Tuning an Antibody Against a Bacterial Cytoplasmic Protein

The target was a bacterial cytoplasmic protein, or possibly one domain of it, with this sequence: MFKDKTVAAEISALMLEIGAKLDNSVSLVQKSCDESELNTYRSAVGEIMGRMLIDIMNPIYKQHSELKPEQLS

Its binding site was mostly helical. Hydrophobic residues such as L16, M49, L53, I54 and M57 were accompanied by polar ones such as D23, Q30, R42, S43 and E47, while the stretch from P69 to S73 completed the surface.

The binder was an antibody Fv with a heavy chain (HC) and a light chain (LC), and it began as: VH: EVQLVESGGGLVQPGGSLRLSCAASGFTVSDYDMNWVRQAPGKGLEWVSWIISSIDKIYYADSVKGRFTISRDNAKNSLSLQMNSLRDEDTAVYYCARAFIFADLYLMNVWGQGTTVTVSS VL: DIQMTQSPSSVSASVGDRVTITCRASQGININLAWYQQKPGKAPKFLIYAGIILASGVPSRFSGSGSGTDFTLTISSLQPEDFATYYCLQSLQNPLTFGGGTKVEIK

Numbering runs sequentially along each chain, and residues without an HC or LC label belong to the target. Each mutant was made from the parent sequence, meaning the best design up to that point. All structures and binding effects described here were inferred by computation rather than observed.

The first mutant carried HC F102->H in CDR-H3, where the phenylalanine lay against target L16, G19, M57 and L72. In the presence of this swap, predicted binding appeared greatly diminished, and the parent sequence was kept. The mutant could not be placed reliably on the target, so its contacts were unknown. A smaller, more polar ring probably suited these hydrophobic neighbors poorly.

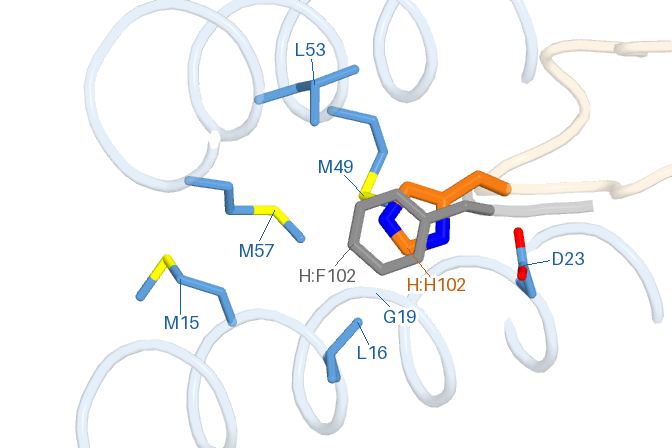
HC F102->H near target L16, G19 and M57, with the old side chain gray, the new one orange and target residues blue. Each close-up shows one of several predicted models, with close polar atoms joined by dashes; the discussion ignores those that don't recur across predictions.

LC Q93->R changed a CDR-L3 glutamine that rested on N39. The swap likely left complex formation unaffected and was not adopted. Arginine rested on the same residue, apparently finding no partner for its charge.

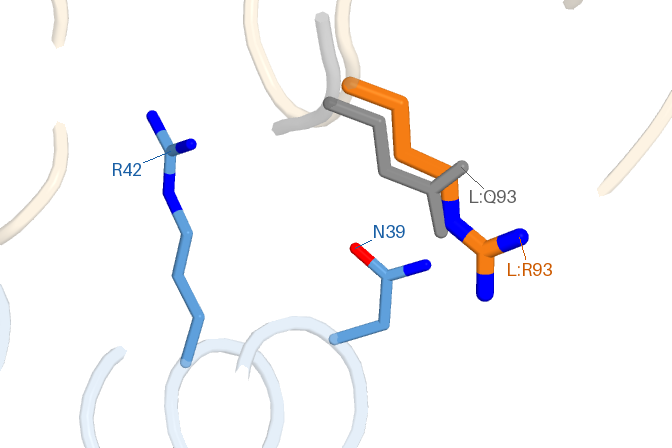
LC Q93->R beside target N39 and R42.

LC N30->I + LC Q93->R combined that swap near N39 with one in CDR-L1, where the asparagine hydrogen-bonded to the backbone of S43. Once both were introduced, the binder was predicted to hold the target more tightly, and it became the parent sequence. LC I30 lay across S43, G46 and E47, while LC R93 kept N39 and bonded to S43. Elsewhere, HC N109 lost its bond to the Q71 backbone. Since the arginine alone had made little difference, the gain plausibly came from the isoleucine covering the helix surface, either by itself or together with the arginine.

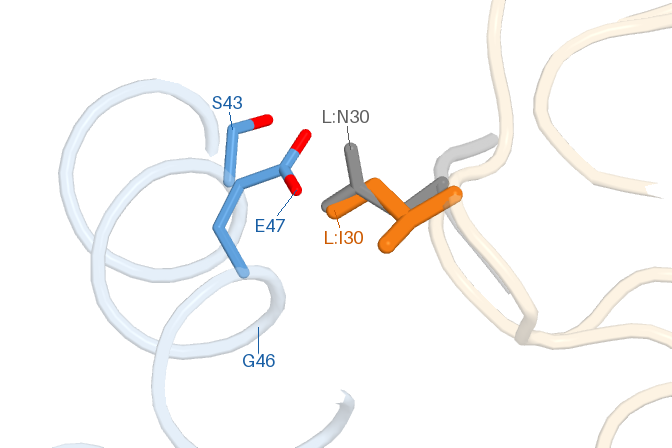
LC N30->I beside target S43, G46 and E47.

HC D104->N removed a charge from CDR-H3. The aspartate had formed a salt bridge with R42, touched M49 and hydrogen-bonded through its backbone to D23. The binder bearing this swap far outperformed the parent sequence in predicted binding and replaced it. Asparagine retained D23 and M49, bonded to both the side chain and backbone of R42, and reached G46. The loop's other contacts shifted too: HC F102 gained L53 and P69 but left G19, HC A103 gained L53, and HC L105 and HC L107 eased away from L53 and L72, respectively. A neutral amide, able to donate as well as accept hydrogen bonds, may have seated this version of the loop better near acidic D23.

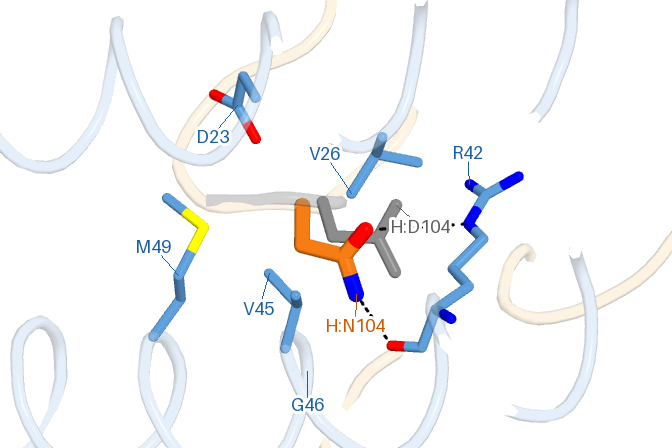
HC D104->N among target D23, R42, G46 and M49.

HC N104->G removed the side chain that engaged R42, G46 and M49. After this swap, the binder showed a loss in computed affinity relative to the parent sequence, so asparagine stayed. Glycine preserved only the backbone bond to D23. HC F102 and HC A103 also gave up their recent gains, although HC L107 and LC Y49 picked up contacts around L72. The missing side chain and glycine's flexibility probably left the loop less well anchored.

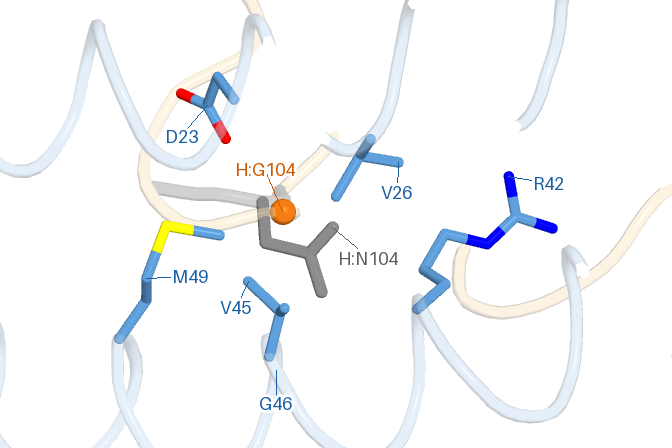
HC N104->G among target D23, R42, G46 and M49.

HC L105->Y + LC R93->Q altered a CDR-H3 leucine that grazed L53 and the arginine that met N39 and S43. In the presence of the pair, modelled binding appeared sharply diminished, and neither swap was kept. Tyrosine bonded to the backbones of G46 and G50 and pressed against M49, G50 and L53. Glutamine retained only N39, HC F102 lost P69, and LC S56 gained a bond to S73. These contacts did not explain so large a loss. The bulky tyrosine may have strained the loop, but its effect was not isolated.

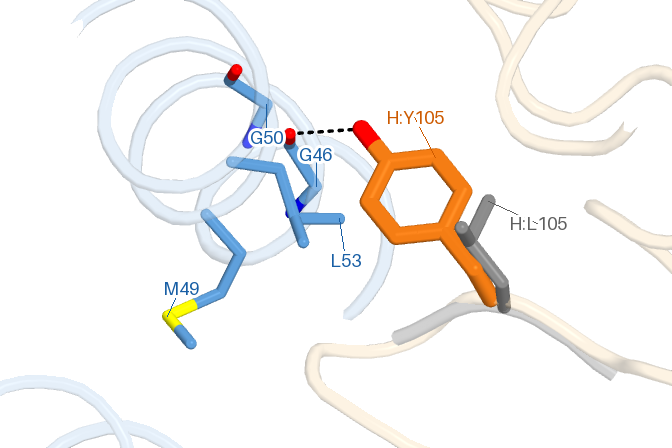
HC L105->Y beside target G46, M49, G50 and L53.

HC A103->F enlarged a CDR-H3 alanine that touched M49 and L53 and bonded through its backbone to D23. The swap likely favored complex formation, and this mutant became the parent sequence. The backbone bond survived, and the ring reached L16, G19, M49, M52 and M57, although neither it nor HC F102 now leaned on L53. Phenylalanine seemed to fill a hydrophobic hollow that a methyl group had left largely empty. Flexible methionine side chains generally accommodate aromatic rings well.

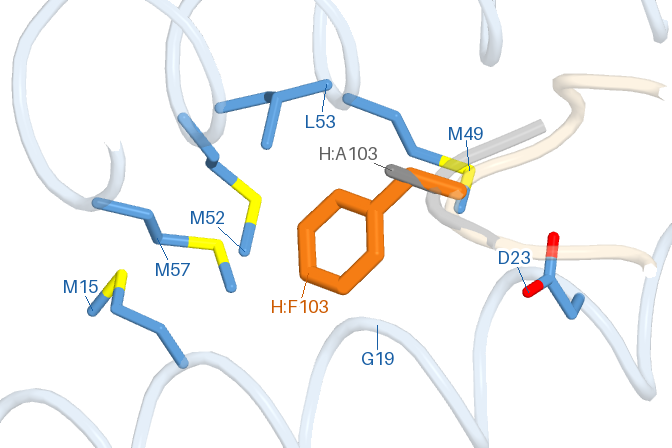
HC A103->F among target G19, D23, M49, M52 and M57.

HC Y106->I + LC I52->V changed a CDR-H3 tyrosine with no lasting target contact and a CDR-L2 isoleucine resting on I54. Once these swaps were made, the binder was expected to bind about as before, and the parent sequence stood. HC I106 only brushed R42, and LC V52 only brushed I54 and N58. Both positions seemed peripheral, though opposing effects could have cancelled.

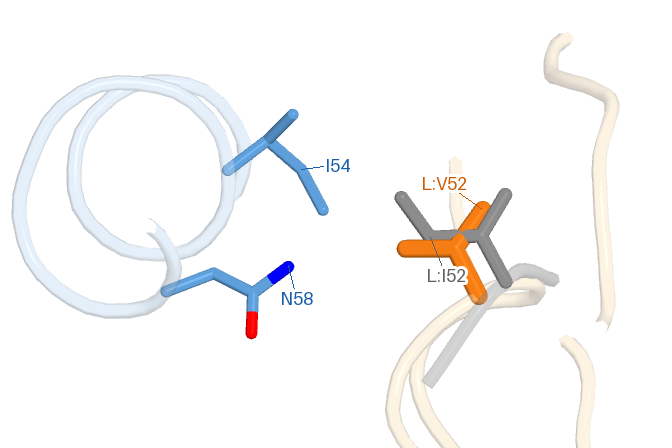
LC I52->V beside target I54 and N58.

HC S54->D + HC M108->I involved a CDR-H2 serine that skimmed S27 and a CDR-H3 methionine without a consistent target partner. The binder bearing both performed like the parent sequence in the predictions and was set aside. Aspartate still skimmed S27, and isoleucine found no partner, while HC N104 slipped off M49. Presumably neither swapped residue engaged the target enough to matter.

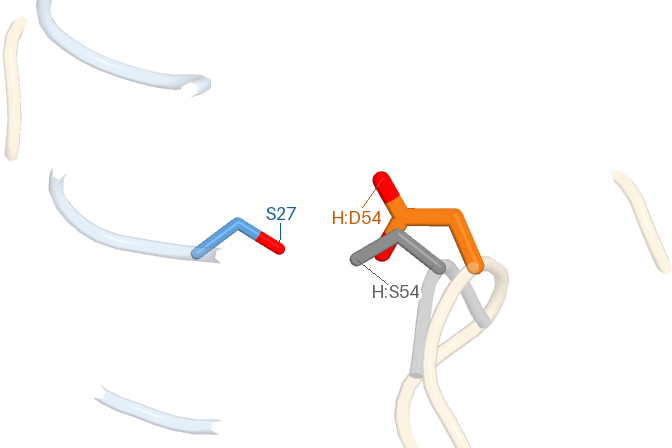
HC S54->D beside target S27.

LC I52->V + LC S91->D paired the shortening next to I54 with a swap in CDR-L3, where the serine's backbone bonded to R42. After these swaps, the binder showed rough parity in predicted affinity with the parent sequence, which was retained. Valine touched I54 lightly, and aspartate kept the backbone bond without forming a salt bridge. A bond made by the main chain probably depended little on which side chain was attached.

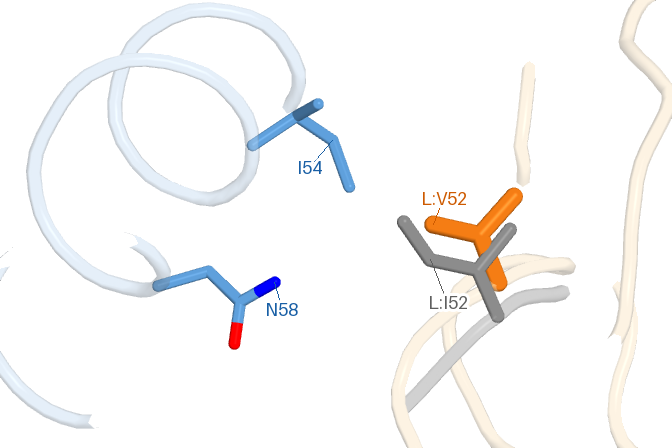
LC I52->V near target I54 and N58.

LC I52->L + LC L92->R replaced the isoleucine on I54 and a CDR-L3 leucine in faint contact with R42 and S43. In their presence, computed binding appeared diminished, and the mutant was dropped. LC L52 still lay on I54, while LC R92 met S43 and hydrogen-bonded to it. A positive charge near R42 may have cost more than that bond returned, although the two swaps were not tested separately.

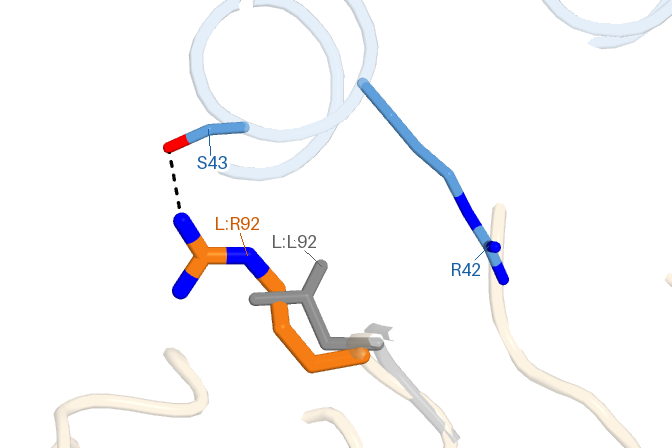
LC L92->R beside target R42 and S43.

HC I52->L + HC Y106->I changed a CDR-H2 isoleucine lying on Q30 and the CDR-H3 tyrosine that lacked a regular contact. The pair likely left complex formation unaffected and was not carried forward. HC L52 kept Q30, and HC I106 grazed R42. Elsewhere, HC S54 bonded to S27 and HC F102 regained L53, but these additions brought no evident benefit. One aliphatic side chain apparently served about as well as the other against Q30.

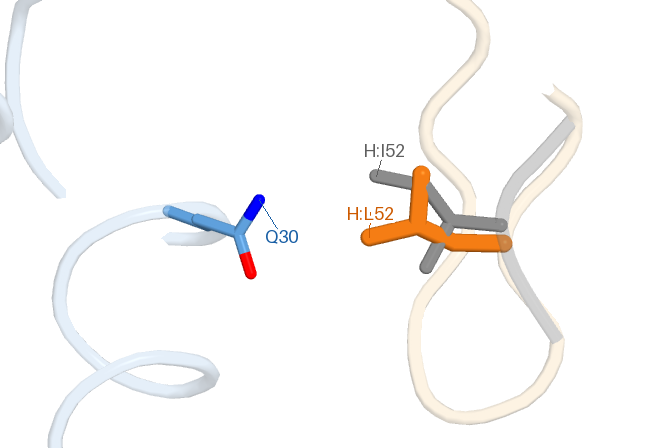
HC I52->L beside target Q30.

LC I30->R put a charge where isoleucine covered S43, G46 and E47. Once it was in place, the binder was predicted to hold the target more loosely, so isoleucine remained. Arginine formed a salt bridge with E47 and a hydrogen bond with S43, and LC S56 gained a backbone bond with L72, but the contact with G46 disappeared. Asparagine had also lacked that contact, suggesting that a close nonpolar fit over the glycine was worth more than polar bonds, which must compete with water.

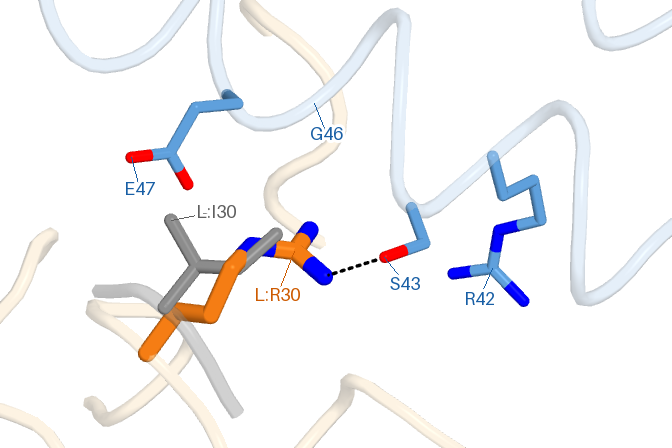
LC I30->R beside target S43, G46 and E47.

LC R93->E reversed the charge of a residue that, in this parent sequence, simply rested on N39. The binder bearing glutamate performed like the parent sequence in modelled binding, and arginine was kept. Glutamate rested on N39 too, which suggested that charge mattered little here.

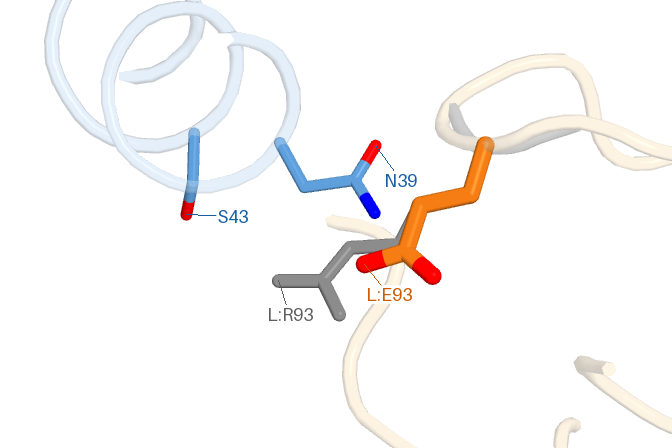
LC R93->E beside target N39 and S43.

LC I52->V, on its own, trimmed the side chain lying against I54. After the swap, computed affinity was about level with that of the parent sequence, which stayed in place. Valine only just reached I54, implying that the fuller contact made by isoleucine contributed little.

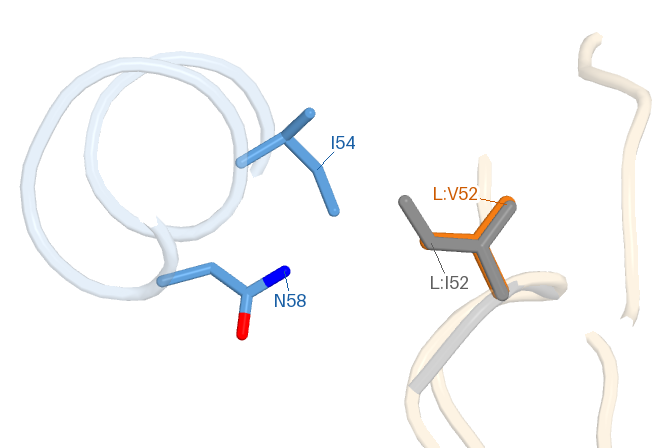
LC I52->V alongside target I54 and N58.

HC N104->D restored the original aspartate where asparagine bonded to R42, touched M49 and held D23 through its backbone. In its presence, predicted binding appeared essentially unaffected, and asparagine was retained. Aspartate kept the backbone bond, recovered the R42 salt bridge and touched V26, but placed its charge close to that of D23. HC F103 lost L16, while LC L92 settled against R42. Attraction and repulsion may have roughly balanced. The contacts did not fully explain why the opposite swap had mattered so much earlier, but HC F103 may since have anchored the loop enough to make the choice less important.

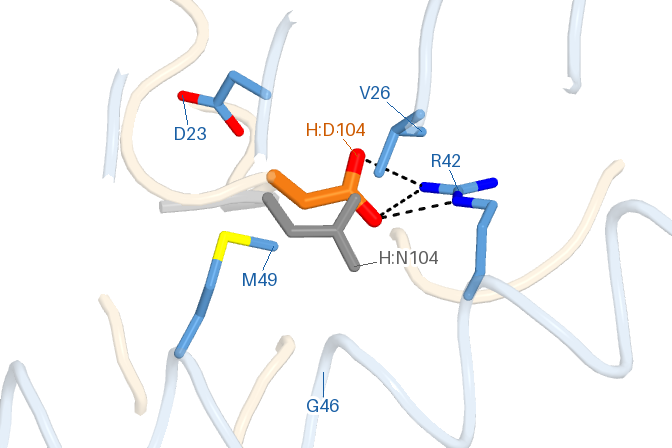
HC N104->D among target D23, V26, R42 and M49.

The best design overall carried HC A103->F + HC D104->N + LC N30->I + LC Q93->R. It was predicted to bind far better than the starting antibody, with a confidently modelled interface, and its sequence was: VH: EVQLVESGGGLVQPGGSLRLSCAASGFTVSDYDMNWVRQAPGKGLEWVSWIISSIDKIYYADSVKGRFTISRDNAKNSLSLQMNSLRDEDTAVYYCARAFIFFNLYLMNVWGQGTTVTVSS VL: DIQMTQSPSSVSASVGDRVTITCRASQGIIINLAWYQQKPGKAPKFLIYAGIILASGVPSRFSGSGSGTDFTLTISSLQPEDFATYYCLQSLRNPLTFGGGTKVEIK

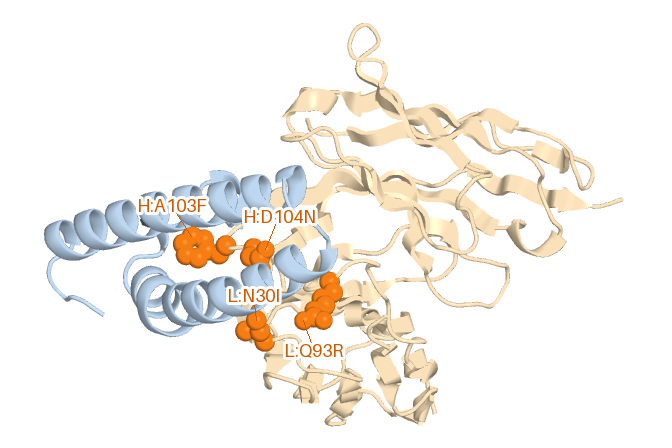
The whole final complex, with the target pale blue, the binder pale orange and side chains that differ from the start as orange spheres.

Taken together, the predictions favored a binder centered on CDR-H3, with hydrophobic aromatic rings at HC 102, against L16, P69 and L72, and at HC 103, among L16, G19, M49, M52 and M57. The backbone at HC 103 and HC 104 held D23, and HC 104 did best with a polar side chain able to engage R42. Asparagine served in both settings tested, whereas aspartate matched it only with HC F103 present. At LC 30, nonpolar isoleucine over G46 was preferred.

Around this core, HC I52, HC I55 and HC Y59 met Q30, HC F100 and LC Y49 met L72, and LC I31 and LC I53 met I54, though most of these were never varied. LC 93 tolerated either charge, and LC 52 tolerated a shorter side chain. The predictions argued against histidine at HC 102, glycine at HC 104 and arginine at LC 30, as well as the pairs HC L105->Y + LC R93->Q and LC I52->L + LC L92->R. On this surface, they favored well-fitted nonpolar side chains more consistently than added hydrogen bonds or salt bridges.